Biochemist: An arginine on a target loop sits in the middle of this site, on a glutaredoxin from Bacilli.

The target sequence is MENNILYYSDVCPDTKSFLNELNRLEVRFKSVNITESISNLKEFLAVRDNEAVFNDKKETNQVGIPVLVTEDKEYLFDGEQLRNKFDN

The starting antibody Fv, numbered sequentially along each chain, is VH: QVHLQQSGAELLRPGTSVKMSCKASGYTSTIKALGWTKQRPGHGLEWIGDIHTNSGITNYNEKFKGKATLTADKSSSTAYMQFSSLTSEDSAIYYCARLPFPYSDENAKSYWGQGTSVTVSS VL: DIILTQDELSNPVTSGESVSISCRSSKSLLLPGVGNMLNWFLQRPGQSPQLLIYLASKRYSGVSDRFSGSGSGTDFTLEISRVKAEDVGVYYCQQDLETSITFGGGTKLEIK

Folding the sequences together gives this model.
């Protein structure tokens, strides 16, 4: 299994609160800033375009970040989902 | 304050396994993440892996995958590391530690156990 | 994995002098919006490591202002002013940009 991966952008308004919650929960991750390079964007799009969990994001014209992809392949988009996974 | 208390020294034969423990106590009622490092005499620090005690999610240094197994018991605030197929190269001091999560000052804290000495000899 | 390289100090340091310890990373440690994900530790003889600096430049609580960290991206420096006997030990840089945490090889500080 891969380690946890955070797909994010520093220009996304939800990024700071998401990072703060990850830090509070003591979750380690590899970070991928999708607006830093085309390579990072392509890595994210390979996930976004092939996983059904992103369908609502695509239908509503959302990028789908920040998102934590856990090593056991859960997709966590907000603080409540993070807490459900790591704070139990 | 937080205290990490590790299990006692081990003298072991090659080809056997060992399981060492790290118990957290004090101010923090739950340690969420604990990691392990290896330090051979005259060598630096080498990260082995860590475990998120609430979720059971582990992260391993590739060098130690299959060699180390990290587990935790949340109810006793205790983390465990098991090493298999011991060789003389495994003779070292093993530290459990909470490494900093420095996105905020309150999580930038670091706590280290006293170390567990492991000696592997025939 | 991110490789952290620390140079050796060529000679023991005279008490009261200043010393610089370098750490070079194989990959930028800057996490945009957060900072440089590099920490500095001191391990005194016979002791567990202790945190000195986090986010490359922030002093951990209780650490003397004789210690200062600087640098960005791939090149980082720990400065120790007015070196004292209590500063003897091995200094490690450590990155936490990725889940595969790595330490530098360590830089031994000795006083003559």
């Amino acid at each position: 299994m891969e380690n946890n991966i955070l797909y994010y952008s520093d220009v996304c308004p939800d990024t700071k609160s998401f990072l703060n919650e990850l830090n509070r929960l003591e979750v380690r991750f590899k970070s991928v800033n999708i607006t830093e390079s085309i390579s990072n964007l392509k890595e994210f799009l390979a996930v976004r375009d092939n996983e059904a969990v992103f369908n609502d994001k695509k239908e509503t014209n959302q990028v789908g970040i920040p998102v934590l992809v856990t090593e056991d392949k859960e997709y966590l988009f907000d603080g409540e989902q993070l807490r459900n996974k790591f704070d139990n | 304050q937080v205290h990490l208390q590790q299990s006692g020294a081990e003298l072991l034969r090659p080809g056997t396994s060992v399981k060492m423990s790290c118990k957290a106590s004090g101010y923090t009622s739950t340690i969420k993440a604990l990691g392990w490092t290896k330090q051979r005499p005259g060598h630096g620090l080498e990260w082995i892996g860590d475990i998120h005690t609430n979720s059971g999610i582990t992260n391993y240094n590739e060098k130690f995958k299959g060699k180390a197994t990290l587990t935790a018991d949340k109810s006793s605030s205790t983390a465990y590391m098991q090493f298999s197929s011991l060789t003389s190269e495994d003779s070292a001091i093993y530290y459990c530690a909470r490494l900093p999560f420095p996105y905020s000052d309150e999580n930038a804290k670091s706590y280290w156990g006293q170390g567990t000495s492991v000696t592997v000899s025939s | 994995d991110i490789i952290l390289t620390q140079d050796e100090l060529s000679n023991p340091v005279t008490s009261g002098e200043s010393v610089s310890i370098s750490c070079r990373s194989s990959k930028s440690l800057l996490l945009p919006g957060v900072g440089n994900m590099l920490n500095w530790f001191l391990q005194r003889p016979g002791q567990s490591p202790q945190l000195l600096i986090y986010l490359a430049s922030k002093r951990y609580s209780g650490v003397s202002d004789r210690f200062s960290g600087s640098g960005s991206g791939t090149d980082f420096t720990l400065e120790i002013s007015r070196v004292k006997a209590e500063d003897v030990g091995v200094y490690y840089c450590q990155q936490d940009l990725e889940t595969s945490i790595t330490f530098g090889g360590g830089t031994k500080l000795e006083i003559k």

Structural biologist: That arginine is R28. Every structure and binding outcome here is a computed prediction, with no assay behind it. Each design is compared with the parent, the best so far.

Biochemist: What does heavy D50E, in CDR-H2, do?

Structural biologist: The modelled interaction gets stronger. Aspartate already forms a salt bridge with target R28; glutamate keeps it and also lies against the arginine, probably thanks to its extra methylene. Heavy P100 gains a backbone hydrogen bond to R28. This becomes the parent.

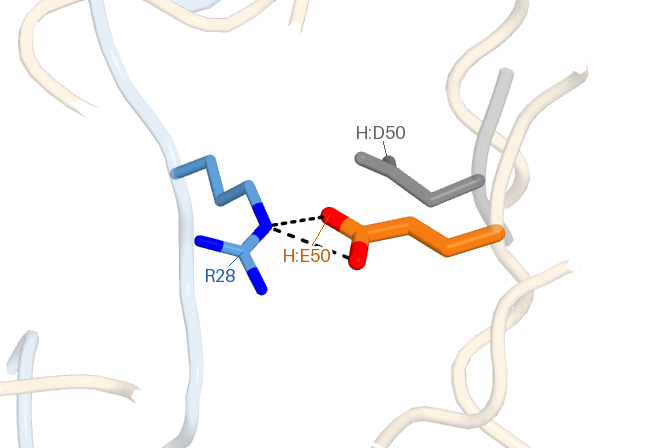
Heavy D50E beside target R28, with the old side chain gray, the new one orange and the target blue. Dashes in these pictures mark polar contacts in a single prediction; the text follows the consensus of the predictions, so the two can differ.

Biochemist: And heavy I31L in CDR-H1, with light T99D/I101Y in CDR-L3?

Structural biologist: It ranks far worse, so the parent stays. In the parent, heavy I31 grazes target E26, light T99 touches N3, R28 and F29, and light I101 rests against R28. Charge or bulk might disrupt that fit, but the variant has no reliable placement to inspect.

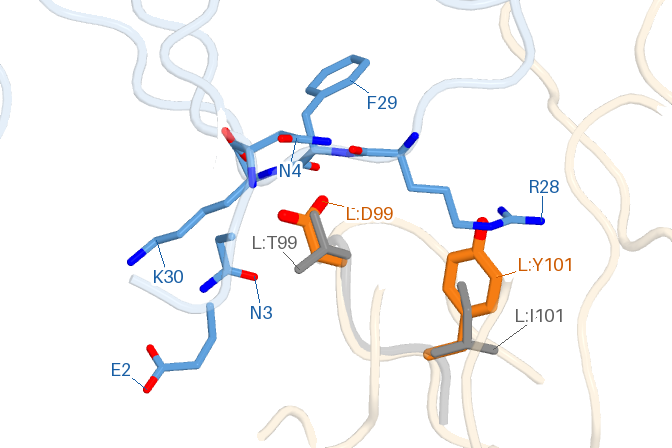
Light T99D/I101Y laid onto the parent's pose, near target N3, R28 and F29.

Biochemist: What about heavy T58S/F101Q/S104L, across CDR-H2 and CDR-H3?

Structural biologist: The predicted effect is strongly negative, and we drop it. T58 only brushes target E71, but F101 covers E26, V27 and R28, and S104 hydrogen-bonds to N23. Losing the ring or that hydroxyl could matter, though the new binding mode is too uncertain to tell.

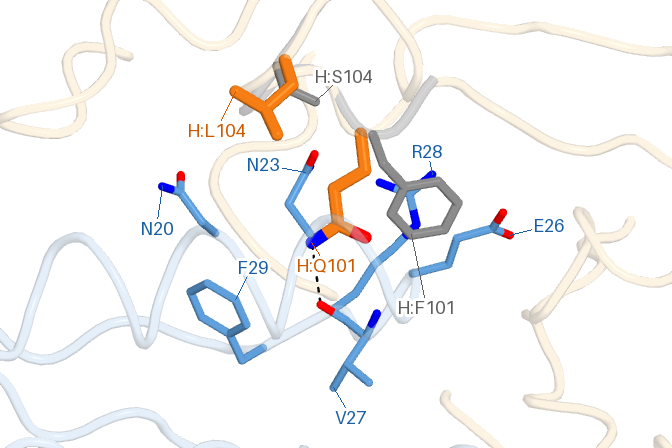
Heavy F101Q/S104L near target N23, E26, V27 and R28.

Biochemist: How does heavy I57E in CDR-H2 fare with light L31F in CDR-L1?

Structural biologist: The pair is predicted to boost binding and is carried forward. I57 lay against target K85 and F86. Glutamate keeps F86 and hydrogen-bonds to N4, despite sitting near acidic E71 and D72. Light L31 hardly reached Y8 and S31, whereas phenylalanine's broad ring meets both, plus L19 and F29. Either mutation could be responsible.

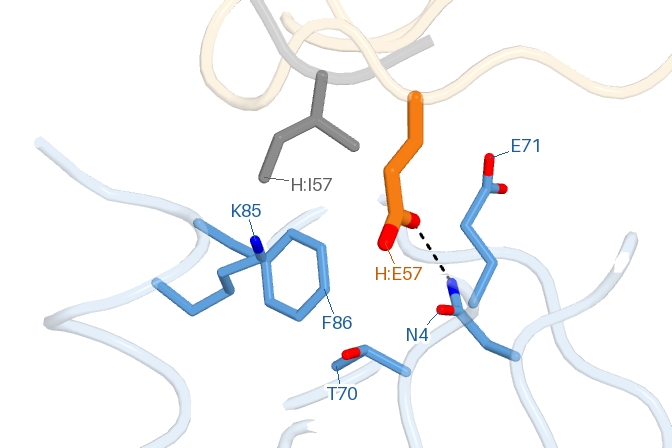
Heavy I57E among target N4, E71, K85 and F86.

Biochemist: And heavy A108L/S110D, in CDR-H3?

Structural biologist: It ranks better and becomes the parent. Neither position holds a lasting target contact before or after, so the contacts offer no direct explanation. Elsewhere, heavy K74 hydrogen-bonds to the backbone of target N88, and light P32 gains a backbone bond to Y8.

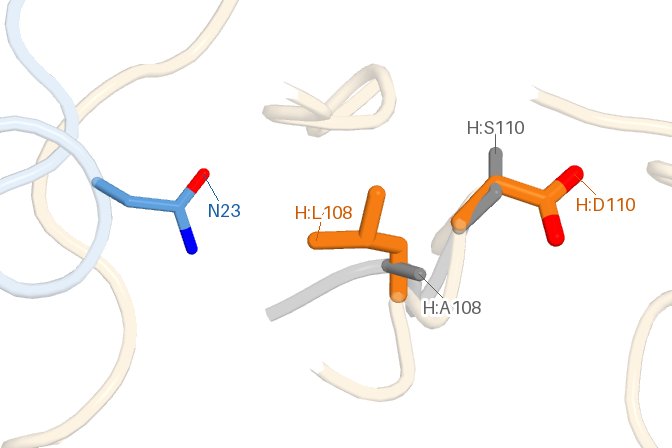
Heavy A108L/S110D with target N23.

Biochemist: What happens with heavy E57F plus light L30E in CDR-L1?

Structural biologist: The modelled interaction gets weaker, so neither is kept. Phenylalanine still touches target F86 but gives up E71 and the hydrogen bond to N4, which may outweigh escaping the nearby negative charge. Light position 30 makes no stable contact either way, though it could act indirectly.

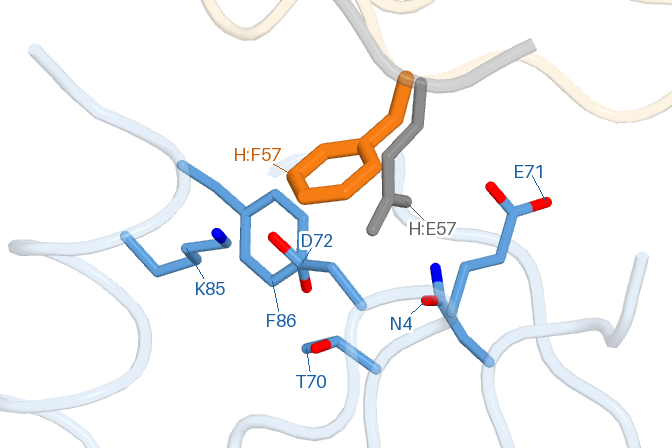
Heavy E57F near target N4, E71, D72 and F86.

Biochemist: And heavy K32Y/Y103T, in CDR-H1 and CDR-H3?

Structural biologist: This is predicted to diminish binding sharply, and the parent stands. K32 forms a salt bridge with target D87, while Y103 lies against N23 and F29. The mutations remove a charge and a large contacting ring, but the variant cannot be placed dependably, so the cause stays open.

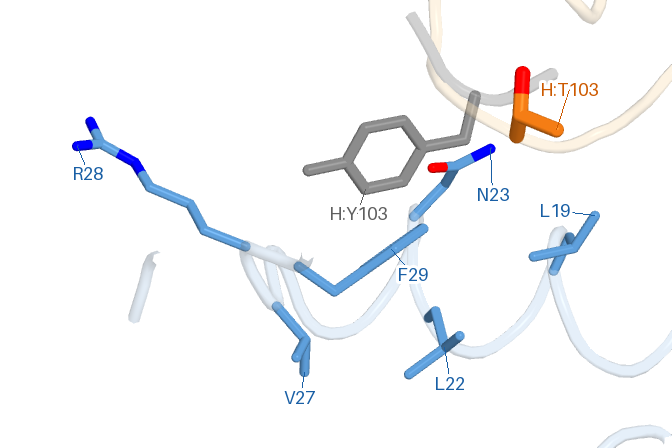
Heavy Y103T near target L19, N23 and F29.

Biochemist: What about heavy N54Y in CDR-H2, with light P32V/T99V in CDR-L1 and CDR-L3?

Structural biologist: The predicted effect is positive, and all three are carried forward. Y54 trades asparagine's hydrogen bond to the target F86 backbone for contact with F86 and D87. Light V32 keeps proline's contacts with Y8 and D10. Light V99 loses threonine's hydrogen bond to N3 but, being similarly shaped, still fits against N3, R28 and F29. Nonpolar contact may suit these spots, though no mutation is isolated.

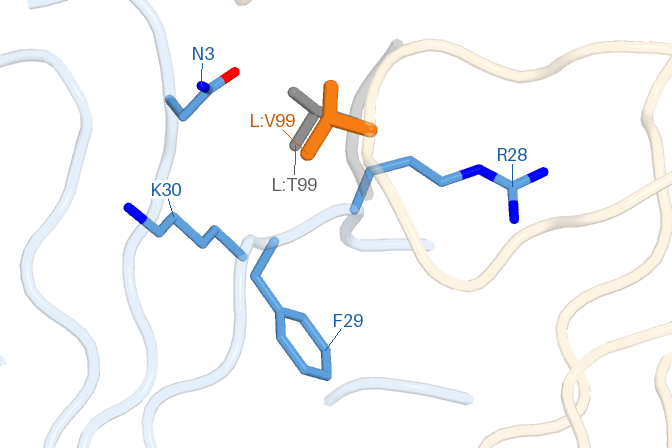
Light T99V beside target N3, R28 and F29.

Biochemist: How about heavy L108P, in CDR-H3?

Structural biologist: It ranks worse and is discarded. Neither residue consistently touches the target, yet heavy F101 and E106 lose their backbone hydrogen bonds to target N23. Proline restricts the backbone and may distort the loop.

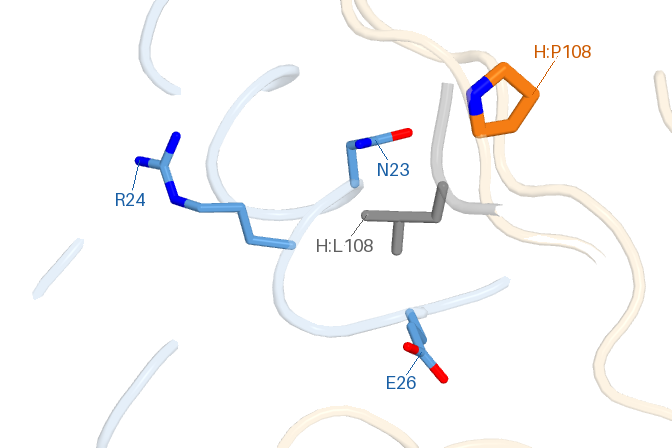
Heavy L108P with target N23, R24 and E26.

Biochemist: And light G33R, in CDR-L1?

Structural biologist: The modelled interaction gets much weaker, so glycine stays. It just skims target D10, whereas arginine presses against D10 and hydrogen-bonds to its backbone. Meanwhile, heavy K32, P100 and F101 lose contacts with D87, R28 and V27, respectively. The bulky side chain may shift the whole Fv.

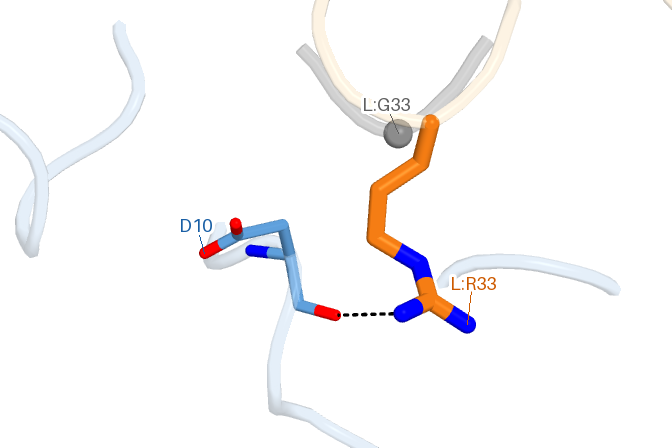
Light G33R beside target D10.

Biochemist: What does heavy K32R do together with light V32F?

Structural biologist: The combination is predicted to diminish binding, and we keep the parent. Arginine retains the salt bridge to target D87, adds one to E26 and bonds to the R24 backbone, but no longer rests against D87. Light F32 keeps valine's contacts and also reaches E36. These contacts don't explain the decline.

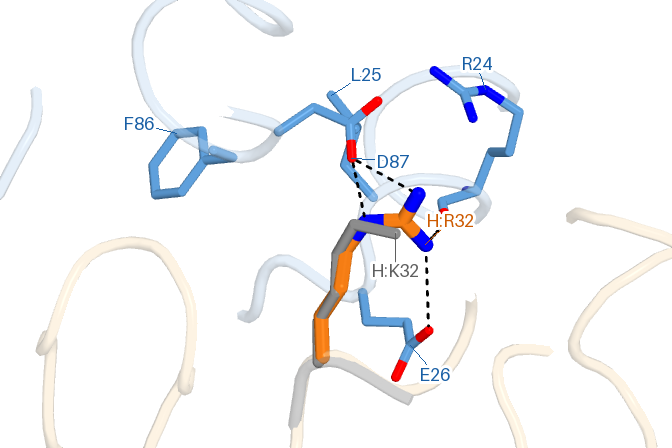
Heavy K32R among target R24, E26 and D87.

Biochemist: And heavy R98N, at the base of CDR-H3?

Structural biologist: The predicted effect is negative, so R98 remains. Arginine lies along target E26 and forms a salt bridge, while the short, neutral asparagine offers only a hydrogen bond. Heavy K109 picks up a bridge to E26, apparently without compensating.

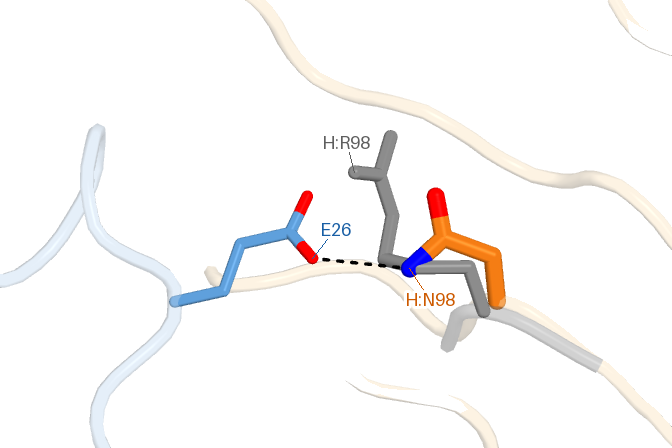
Heavy R98N beside target E26.

Biochemist: What if heavy K32R comes with light F31L?

Structural biologist: That ranks worse and is set aside. Arginine makes the same exchanges as before. Leucine keeps target Y8 but loses the ring's contacts with F29 and S31. That fits a preference for phenylalanine, although K32R, shared with another weaker-ranked design, could also be responsible.

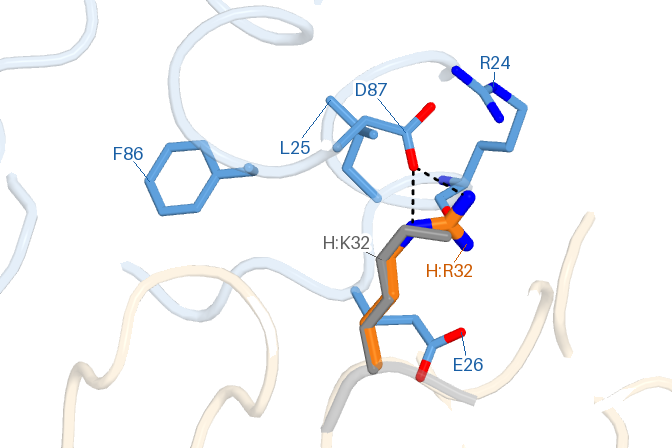
Heavy K32R near target R24, L25, E26 and D87.

Biochemist: And heavy E57R/F101K?

Structural biologist: The modelled interaction gets far weaker, leaving the parent in place. R57 touches target F86 but loses N4 and E71, forming no salt bridge with the nearby acids. K101 keeps the backbone bond to N23, but gives up the ring's contact with E26, V27 and R28 and brings positive charge near R28. Both could contribute.

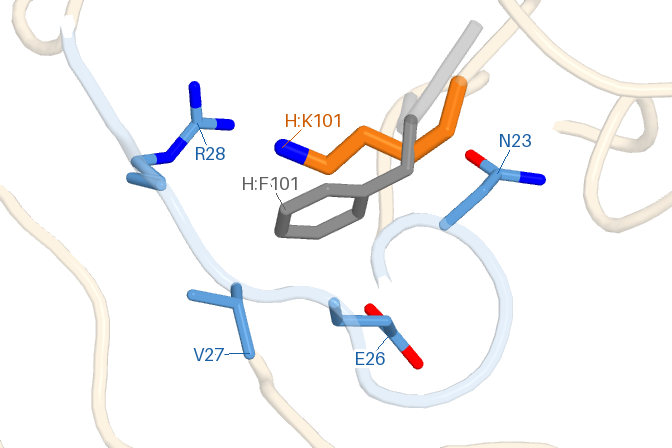
Heavy F101K near target N23, E26, V27 and R28.

Biochemist: What about heavy I31F, in CDR-H1?

Structural biologist: Predicted binding is essentially unchanged, and I31 stays. Both residues only graze target E26, so the ring seems to find little to grip.

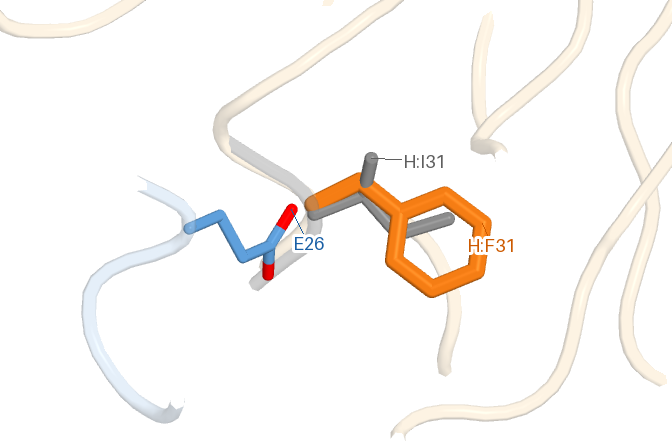
Heavy I31F beside target E26.

Biochemist: Which design comes out best overall?

Structural biologist: The one carrying heavy D50E/N54Y/I57E/A108L/S110D and light L31F/P32V/T99V. It ranks far better than the start, with a confidently predicted interface.

Its sequence is VH: QVHLQQSGAELLRPGTSVKMSCKASGYTSTIKALGWTKQRPGHGLEWIGEIHTYSGETNYNEKFKGKATLTADKSSSTAYMQFSSLTSEDSAIYYCARLPFPYSDENLKDYWGQGTSVTVSS VL: DIILTQDELSNPVTSGESVSISCRSSKSLLFVGVGNMLNWFLQRPGQSPQLLIYLASKRYSGVSDRFSGSGSGTDFTLEISRVKAEDVGVYYCQQDLEVSITFGGGTKLEIK

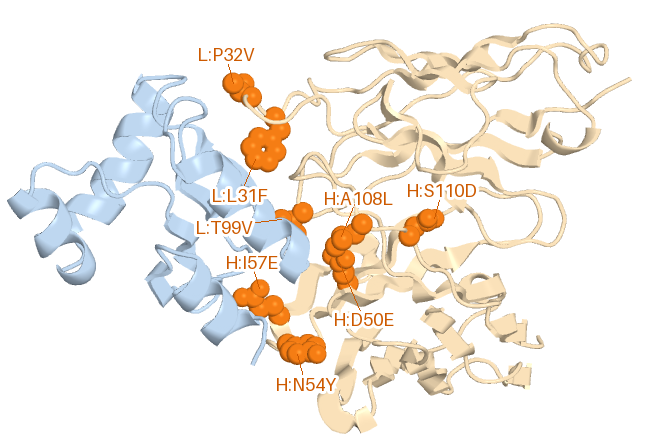
The final complex, target pale blue and binder pale orange, with side chains that differ from the start as orange spheres.

Biochemist: So what does this target want from a binder?

Structural biologist: The predictions favor complementary charges on its E26 to R28 loop: glutamate at heavy 50 for R28 and arginine at heavy 98 for E26. Support for the rest comes from combined mutations. It points to lysine at heavy 32 for D87, a hydrogen-bonding glutamate at heavy 57 for N4, and valines at light 32 and 99. Aromatic rings cover the surrounding surface: heavy F101 over the loop, heavy Y103 at N23 and F29, heavy Y54 at F86, and light F31 at Y8 and F29.

The predictions argue against proline at heavy 108, arginine in place of light G33, and probably positive charge at heavy 101. They also show that an added hydrogen bond or salt bridge need not improve the modelled interface as a whole.